Researcher: The target is a nucleotide modification associated domain-containing protein from Solibacillus: MQINPMRIQEQTDDLAQLLAKKNADYGNSFEEQFNEYGLTCVLIRLDDKLRRLKNLNKNEAQVNESIADTLQDIAGYAILASILTENENR

The starting design is a 93-residue minibinder: SLREKIRELNREMRELLRRIIRLLEEKEEGDTEEIRRKIEEAAEEFEDVTLAFIEAMREAIENGEDPSDFQEYFQEALFIILLFVFYFQLFLQ

Structure prediction before any mutation:
């Protein structure tokens, strides 16, 4: 099985490092928008990236790099949103 | 109701993810074009169902419903989306 615990851990570690770097670059901007617009800012961003992914999947002529970037963006928003929604819970 | 729709879409996302994982396991035992096509079809369905979930969540918020009533479904959906990204990246490699 190509999908095993070591492969999963490697991918999540790589993603965590990328997200920490992206969060530092985008910093307070995403959190500020979340504080102002709530879940709507997350939903709009996920919608945009999923629609892009869907289009890229149908058009193989456009490169695996674009698909990988889109997938990483989706994962990034999902993780950041999960953190922010846990912190705001009452 | 919109709450029931959100719950059902969440369940569909989870089931499609499980199907994708099972197909990836089958692919490891015998990589065929039929299995690859089934994975691509399931991924497309997952994307469609996830978009429908997002739209239902937006509709609930626009209707003035309390977001805390959907928090658990949203948290589960985020986790499912993250796993989908992980497994689909492995498929494309």
């Amino acid at each position: 099985m190509q999908i095993n615990p070591m492969r999963i851990q490697e991918q999540t570690d790589d993603l965590a490092q990328l997200l920490a770097k992206k969060n530092a670059d985008y910093g307070n901007s995403f959190e500020e928008q979340f504080n102002e617009y709530g879940l709507t800012c997350v939903l709009i961003r996920l919608d945009d990236k999923l629609r892009r992914l869907k289009n890229l999947n149908k058009n193989e002529a456009q490169v695996n790099e674009s698909i990988a970037d889109t997938l990483q963006d989706i994962a990034g928003y999902a993780i950041l949103a999960s953190i922010l929604t846990e912190n705001e819970n009452r | 109701s919109l709450r029931e729709k959100i719950r059902e879409l969440n369940r569909e996302m989870r089931e499609l993810l499980r199907r994708i994982i099972r197909l990836l396991e089958e692919k490891e035992e015998g990589d065929t074009e039929e299995i690859r096509r089934k994975i691509e079809e399931a991924a497309e369905e997952f994307e469609d169902v996830t978009l429908a979930f997002i739209e239902a969540m937006r509709e609930a918020i626009e209707n003035g419903e309390d977001p805390s009533d959907f928090q658990e479904y949203f948290q589960e959906a985020l986790f499912i989306i993250l796993l989908f990204v992980f497994y689909f990246q492995l498929f494309l490699q």

Where does it sit?

Modeller: Mainly its second and third helices lie against target helices, covering a hydrophobic surface that includes target L39, L43, L50, L71 and I79, bordered by polar target residues such as Q11, K54 and N57. Every structure and binding outcome here is computed, with no measurement behind it.

Researcher: What does I81W/F84D do? In binder helix 3, I81 grazes target I74 and F84 grazes target L53.

Modeller: Predicted affinity falls sharply, and the variant cannot be placed reliably on the target. Tryptophan may be too bulky, or aspartate may bury a charge among hydrophobic groups. The start remains our reference, the design each variant is made from and compared with.

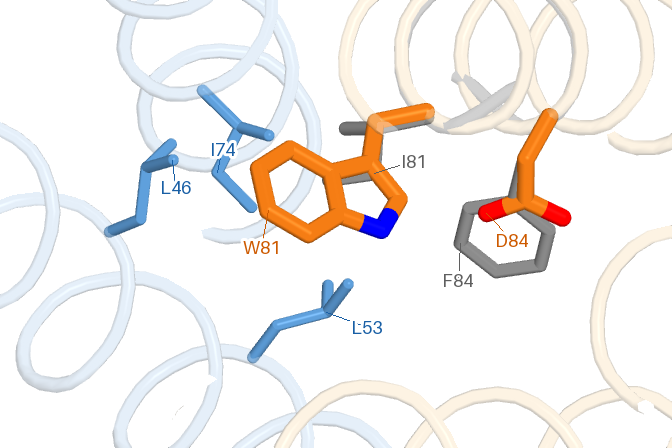
I81W/F84D laid onto the earlier pose near target L46, L53 and I74, with old side chains gray, new ones orange and target residues blue. Only one of the repeated predictions is pictured each time, with dashes for its possible hydrogen bonds; the text follows the consensus of the predictions, so the two can differ.

Researcher: And R58Y/L82P? Binder R58 rests on target L43, and L82 on target A75 and I79.

Modeller: It scores far below the reference, with no dependable binding arrangement. Proline lacks the backbone hydrogen that a helix needs, so disruption of helix 3 is plausible, though the tyrosine may share the blame.

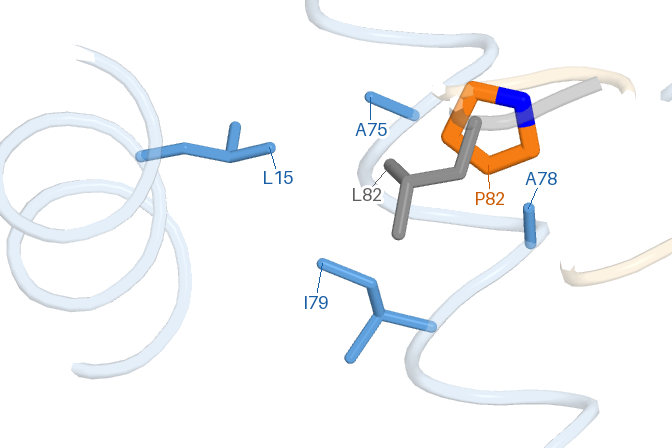
L82P laid onto the earlier pose beside target L15, A75, A78 and I79.

Researcher: In E47P/Q93R, binder E47 touches target L53 and hydrogen-bonds to target N57, while the terminal Q93 has no stable partner.

Modeller: Predicted affinity is about unchanged. P47 lies against target L53 and K54 without that hydrogen bond. Binder Q75 also loses its bond to target S82, and F88 its contact with target N57. This spot in helix 2 appears tolerant, but the reference stays.

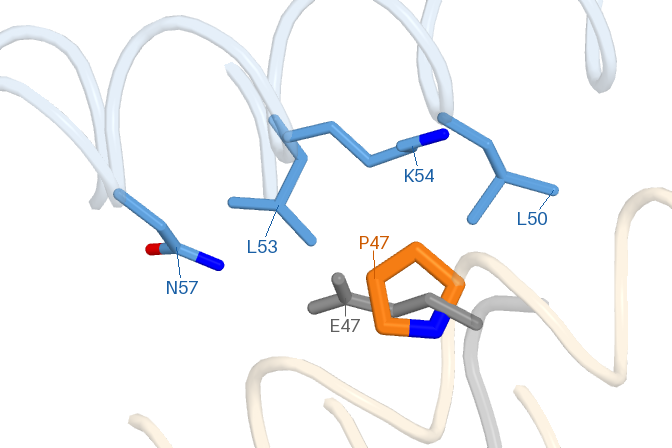
E47P with target L50, L53, K54 and N57.

Researcher: What about E47I/Q71H? It replaces the same glutamate, plus Q71, which hydrogen-bonds to target N89 and the backbone of target T85.

Modeller: The pair is predicted to strengthen binding and becomes the reference. I47 meets target L50, L53 and K54, while H71 contacts target T85 and N89, keeping the bond to the latter. Binder F88 leaves target N57. Isoleucine plausibly suits the leucines and the lysine's hydrocarbon stem, but neither mutation can be credited alone.

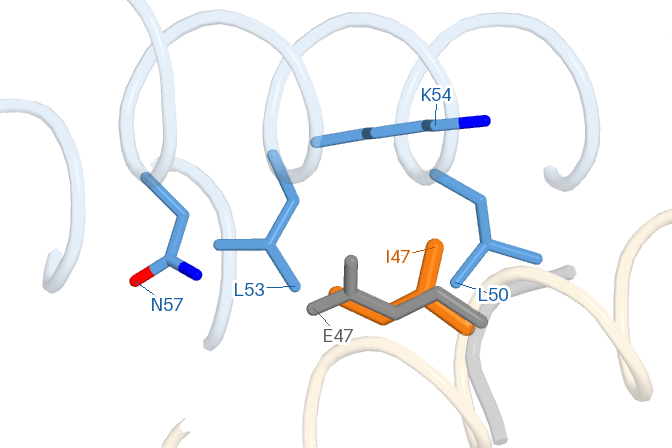
E47I with target L50, L53, K54 and N57.

Researcher: F74M/Q89H changes two helix 3 residues: F74, against target L39, L43 and T85, and Q89, against target L71.

Modeller: It scores level with the reference. M74 retains only target L43, and H89 still meets target L71. The contacts don't explain why losing the ring's wider reach costs so little.

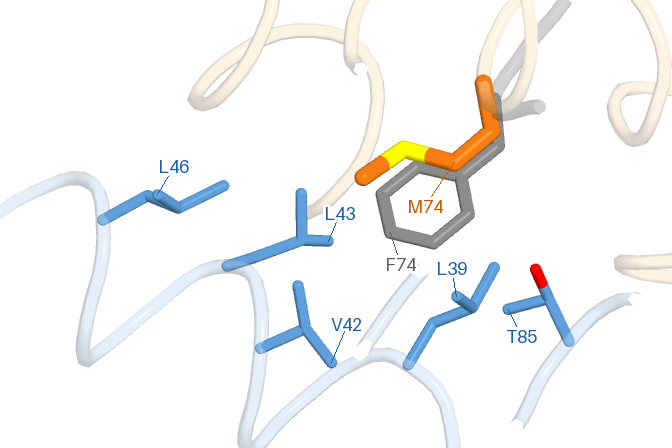
F74M among target L39, V42, L43, L46 and T85.

Researcher: How does L24V/F86D fare? L24 in helix 1 now has no regular contact, and F86 leans on target I8 and Q11.

Modeller: Predicted affinity holds steady. D86 keeps target Q11 and forms a salt bridge with target R7. Binder L17, L83 and F84 pick up target M1, I3 and L53 respectively, while H71 loses target T85 and its bond to target N89. Gains and losses may cancel.

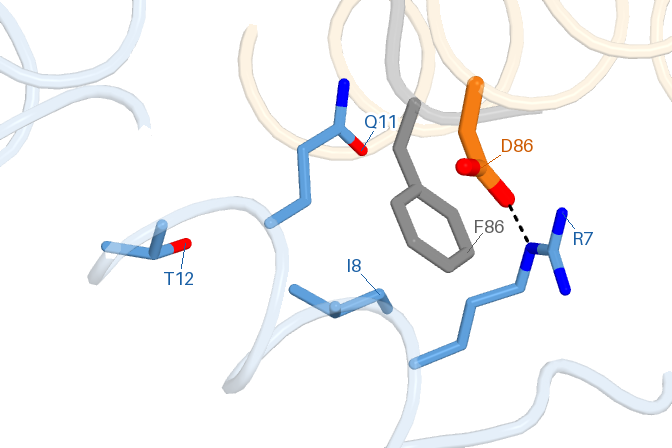
F86D near target R7, I8, Q11 and T12.

Researcher: Take I54P/L78V. I54 in helix 2 sits on target L43, L46 and D47, and L78 in helix 3 on target A78, A81 and S82.

Modeller: This is expected to reduce affinity greatly. P54 loses target L46, and V78 reaches only target A78. Binder F74 gains target A81, but I47 loses target L50 and Q75 its bond to target S82. Proline probably distorts the helix, and the shorter valine may leave a gap.

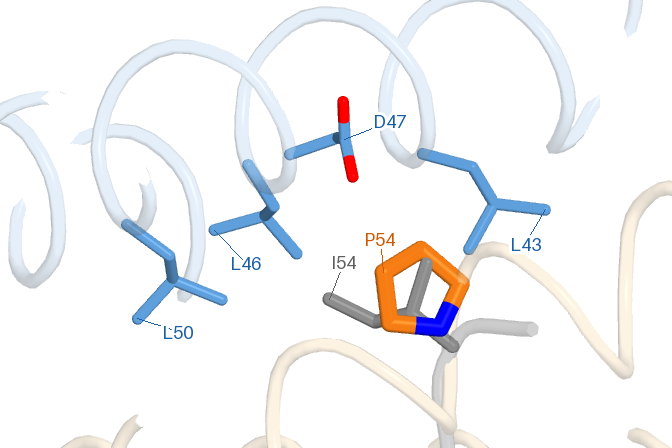
I54P facing target L43, L46, D47 and L50.

Researcher: I47E/V85T restores glutamate where I47 touches target L50, L53 and K54, and alters V85, which contacts target L71, I74 and A75.

Modeller: The prediction hardly moves, so I47 stays. E47 touches target L53 and regains the bond to target N57. T85, shaped much like valine, keeps the same neighbours, though binder L82 loses target A78. This cautions against attributing the earlier gain to isoleucine alone.

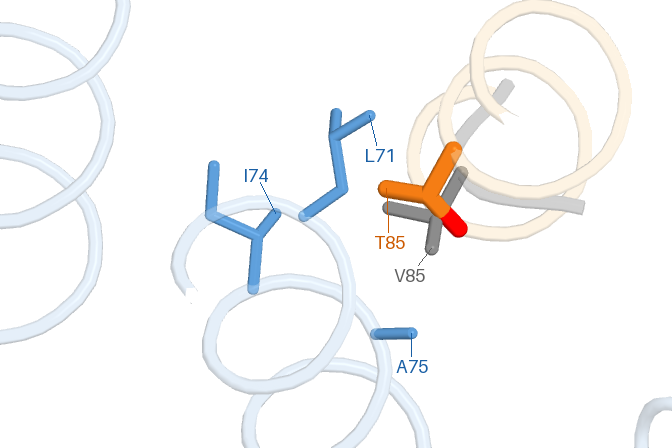
V85T against target L71, I74 and A75.

Researcher: And L24I/E40H, where neither original residue has a consistent target contact?

Modeller: Predicted affinity rises, making this the reference. H40 in helix 2 contacts target N57 and E60 and hydrogen-bonds to that asparagine, including through backbone. I24 has no steady partner, while binder E44 gains packing with target K54 and F84 with target L53. Histidine seems the likelier contributor, perhaps also by removing a negative charge that starts out near target E60, but it is not tested alone.

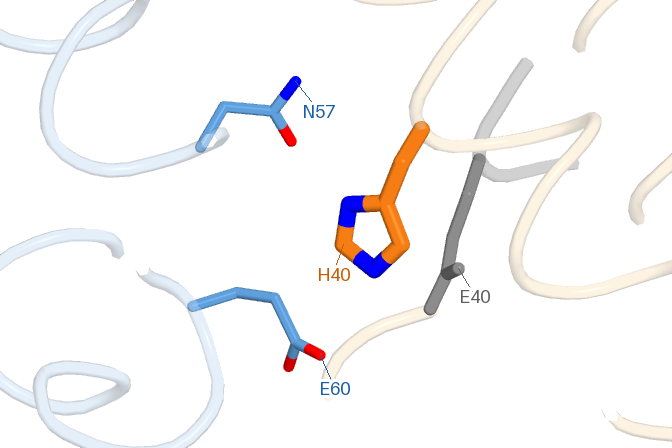
E40H beside target N57 and E60.

Researcher: In E28D/L90Y, binder E28 only brushes target M1, and L90 target I3.

Modeller: The variant scores about the same. D28 has no lasting contact, Y90 lies against target R7, and binder F74 gains target A81. Those additions apparently count for little.

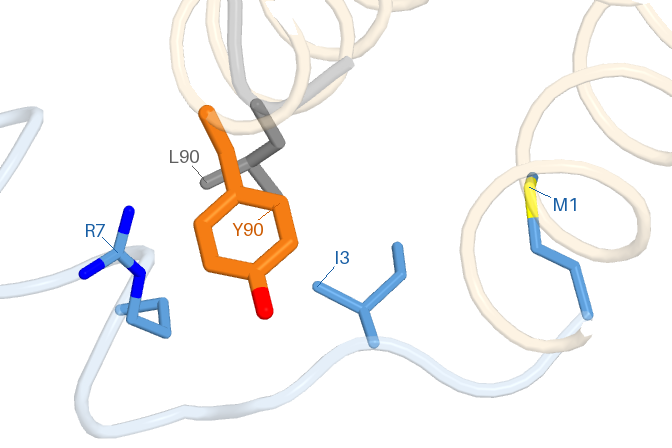
L90Y near target M1, I3 and R7.

Researcher: What of E44N/Q89M, given that E44 rests against target K54 and Q89 against target L71?

Modeller: No real change in affinity is predicted. N44 hydrogen-bonds to target N57, M89 spans target L71 and Q72, and binder H40 loses target E60. This may simply exchange contacts of similar worth.

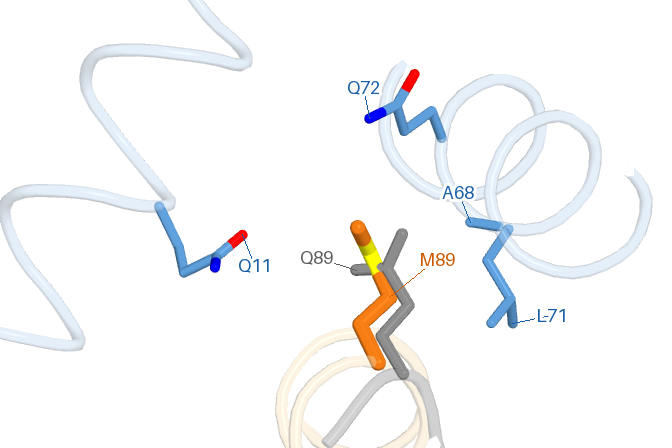
Q89M with target Q11, A68, L71 and Q72.

Researcher: M57L/I81M replaces M57, on target L43, and I81, just within reach of target I74.

Modeller: Modelled affinity stays put, although L57 adds target L39 and M81 reaches target L46. Flexible or similarly sized hydrophobic replacements seem to fit here without adding much.

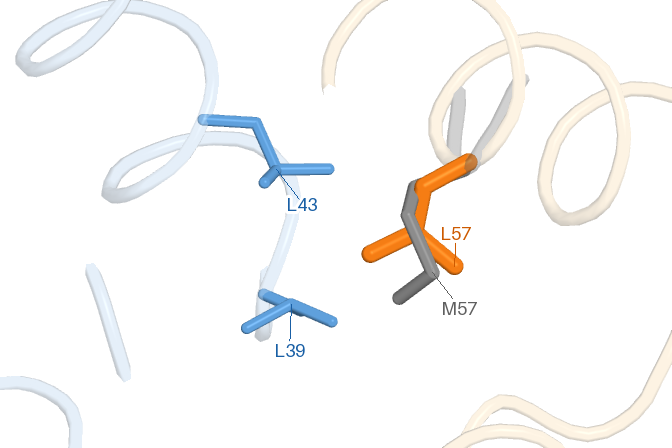
M57L beside target L39 and L43.

Researcher: And I54L/Q89T? I54 covers target L43, L46 and D47, while Q89 meets target L71.

Modeller: It roughly ties with the reference. L54 keeps target L46 and D47, and T89 only skims target L71. Position 54 thus tolerates losing a contact, which suggests the earlier large drop comes from proline's backbone effect, from L78V, or both.

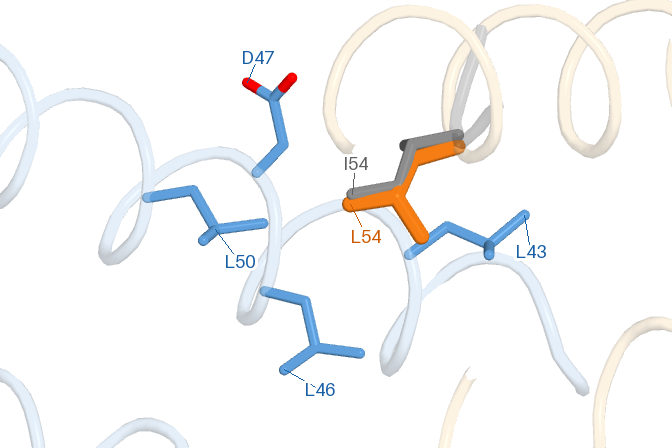
I54L facing target L43, L46, D47 and L50.

Researcher: F86V/Q89L changes F86, now touching target Q11, together with Q89 on target L71.

Modeller: These mutations are expected to enhance affinity, and both join the reference. V86 contacts target Q11 and T12, and L89 fits among target Q11, A68 and L71. Binder E28 gains target I3 and a salt bridge to target R7, F88 gains target I67, and H40 loses target E60. A smaller residue beside leucine may let the helix settle better. Hydrophobicity at 89 alone seems insufficient, since the methionine variant brings no gain.

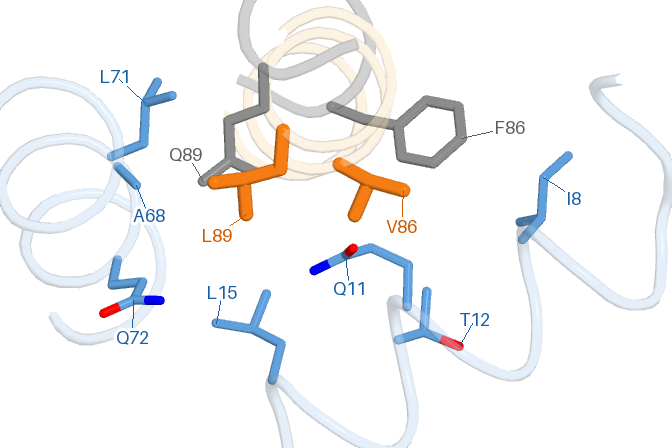
F86V/Q89L among target I8, Q11, T12, L15, A68, L71 and Q72.

Researcher: What about A56T/P67M? Neither binder residue has a regular partner on the target.

Modeller: Predicted binding is essentially unaltered. T56 makes no stable contact and M67 merely grazes target L39, probably too little to matter.

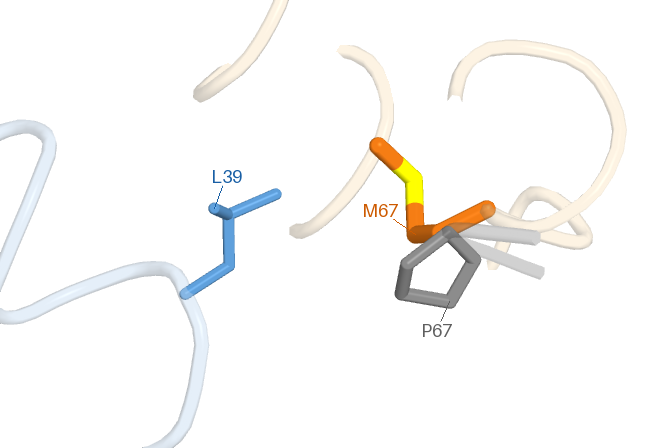
P67M near target L39.

Researcher: I20A/E28A trims helix 1 at I20, which has no steady contact, and E28, which touches target I3 and pairs with target R7.

Modeller: It scores on a par with the reference. A28 keeps target I3 without the salt bridge, binder H71 regains its bond to target N89, and F84 loses target L53. The bridge appears dispensable, or its loss is offset.

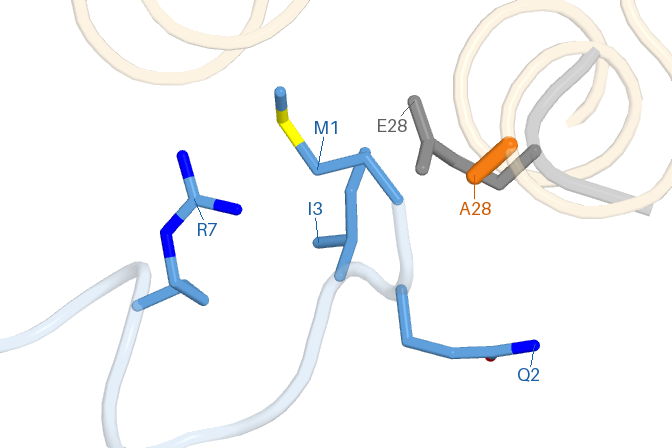
E28A with target M1, Q2, I3 and R7.

Researcher: And E25K/P67M, at binder positions that lack persistent target contacts?

Modeller: Expected affinity is much the same. K25 finds no stable partner, which may explain why reversing the charge matters little, and M67 again brushes target L39.

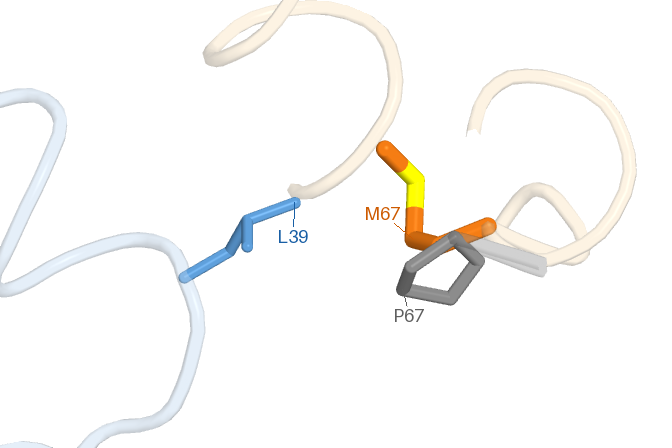
P67M beside target L39.

Researcher: Which design is best overall?

Modeller: The one carrying L24I/E40H/E47I/Q71H/F86V/Q89L, which scores far above the start and has a confidently predicted interface: SLREKIRELNREMRELLRRIIRLIEEKEEGDTEEIRRKIHEAAEEFIDVTLAFIEAMREAIENGEDPSDFHEYFQEALFIILLFVVYFLLFLQ

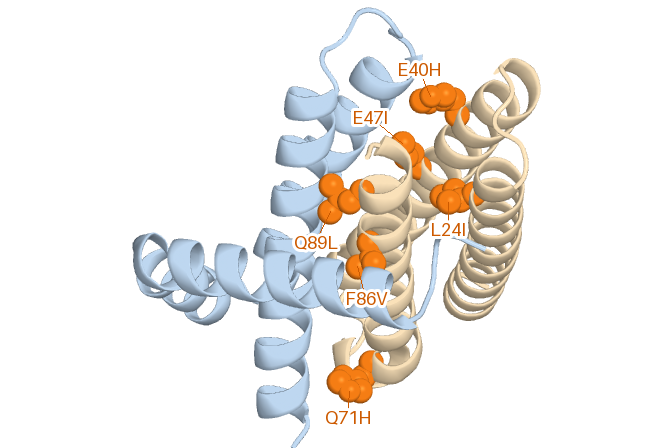
The whole final complex, with the target pale blue, the binder pale orange and side chains that differ from the start as orange spheres.

Researcher: So what does this target want from a binder?

Modeller: The predictions favor two intact helices with a hydrophobic face. In binder helix 2, I47, L51, I54, M57 and I61 cover the target surface from L39 to K54. In helix 3, F74 joins them, while L78, L82, V85, F88 and L92 follow the target helix from I67 to S82.

Around that core, they favor polar partners: binder H40 for target N57, D48 for target K54, H71 for target N89, and Q75 for target S82 and T85. Near target Q11, they prefer a compact valine at binder 86 with leucine at 89. Each gain comes from paired mutations, so individual contributions remain uncertain.

They argue against proline at binder 54 or 82, shortening L78, and combining bulk at 81 with charge at 84, again on evidence from pairs. Conservative hydrophobic swaps at 54, 57 and 81, and the changes at 20, 25, 28, 56 and 67, offer little predicted benefit.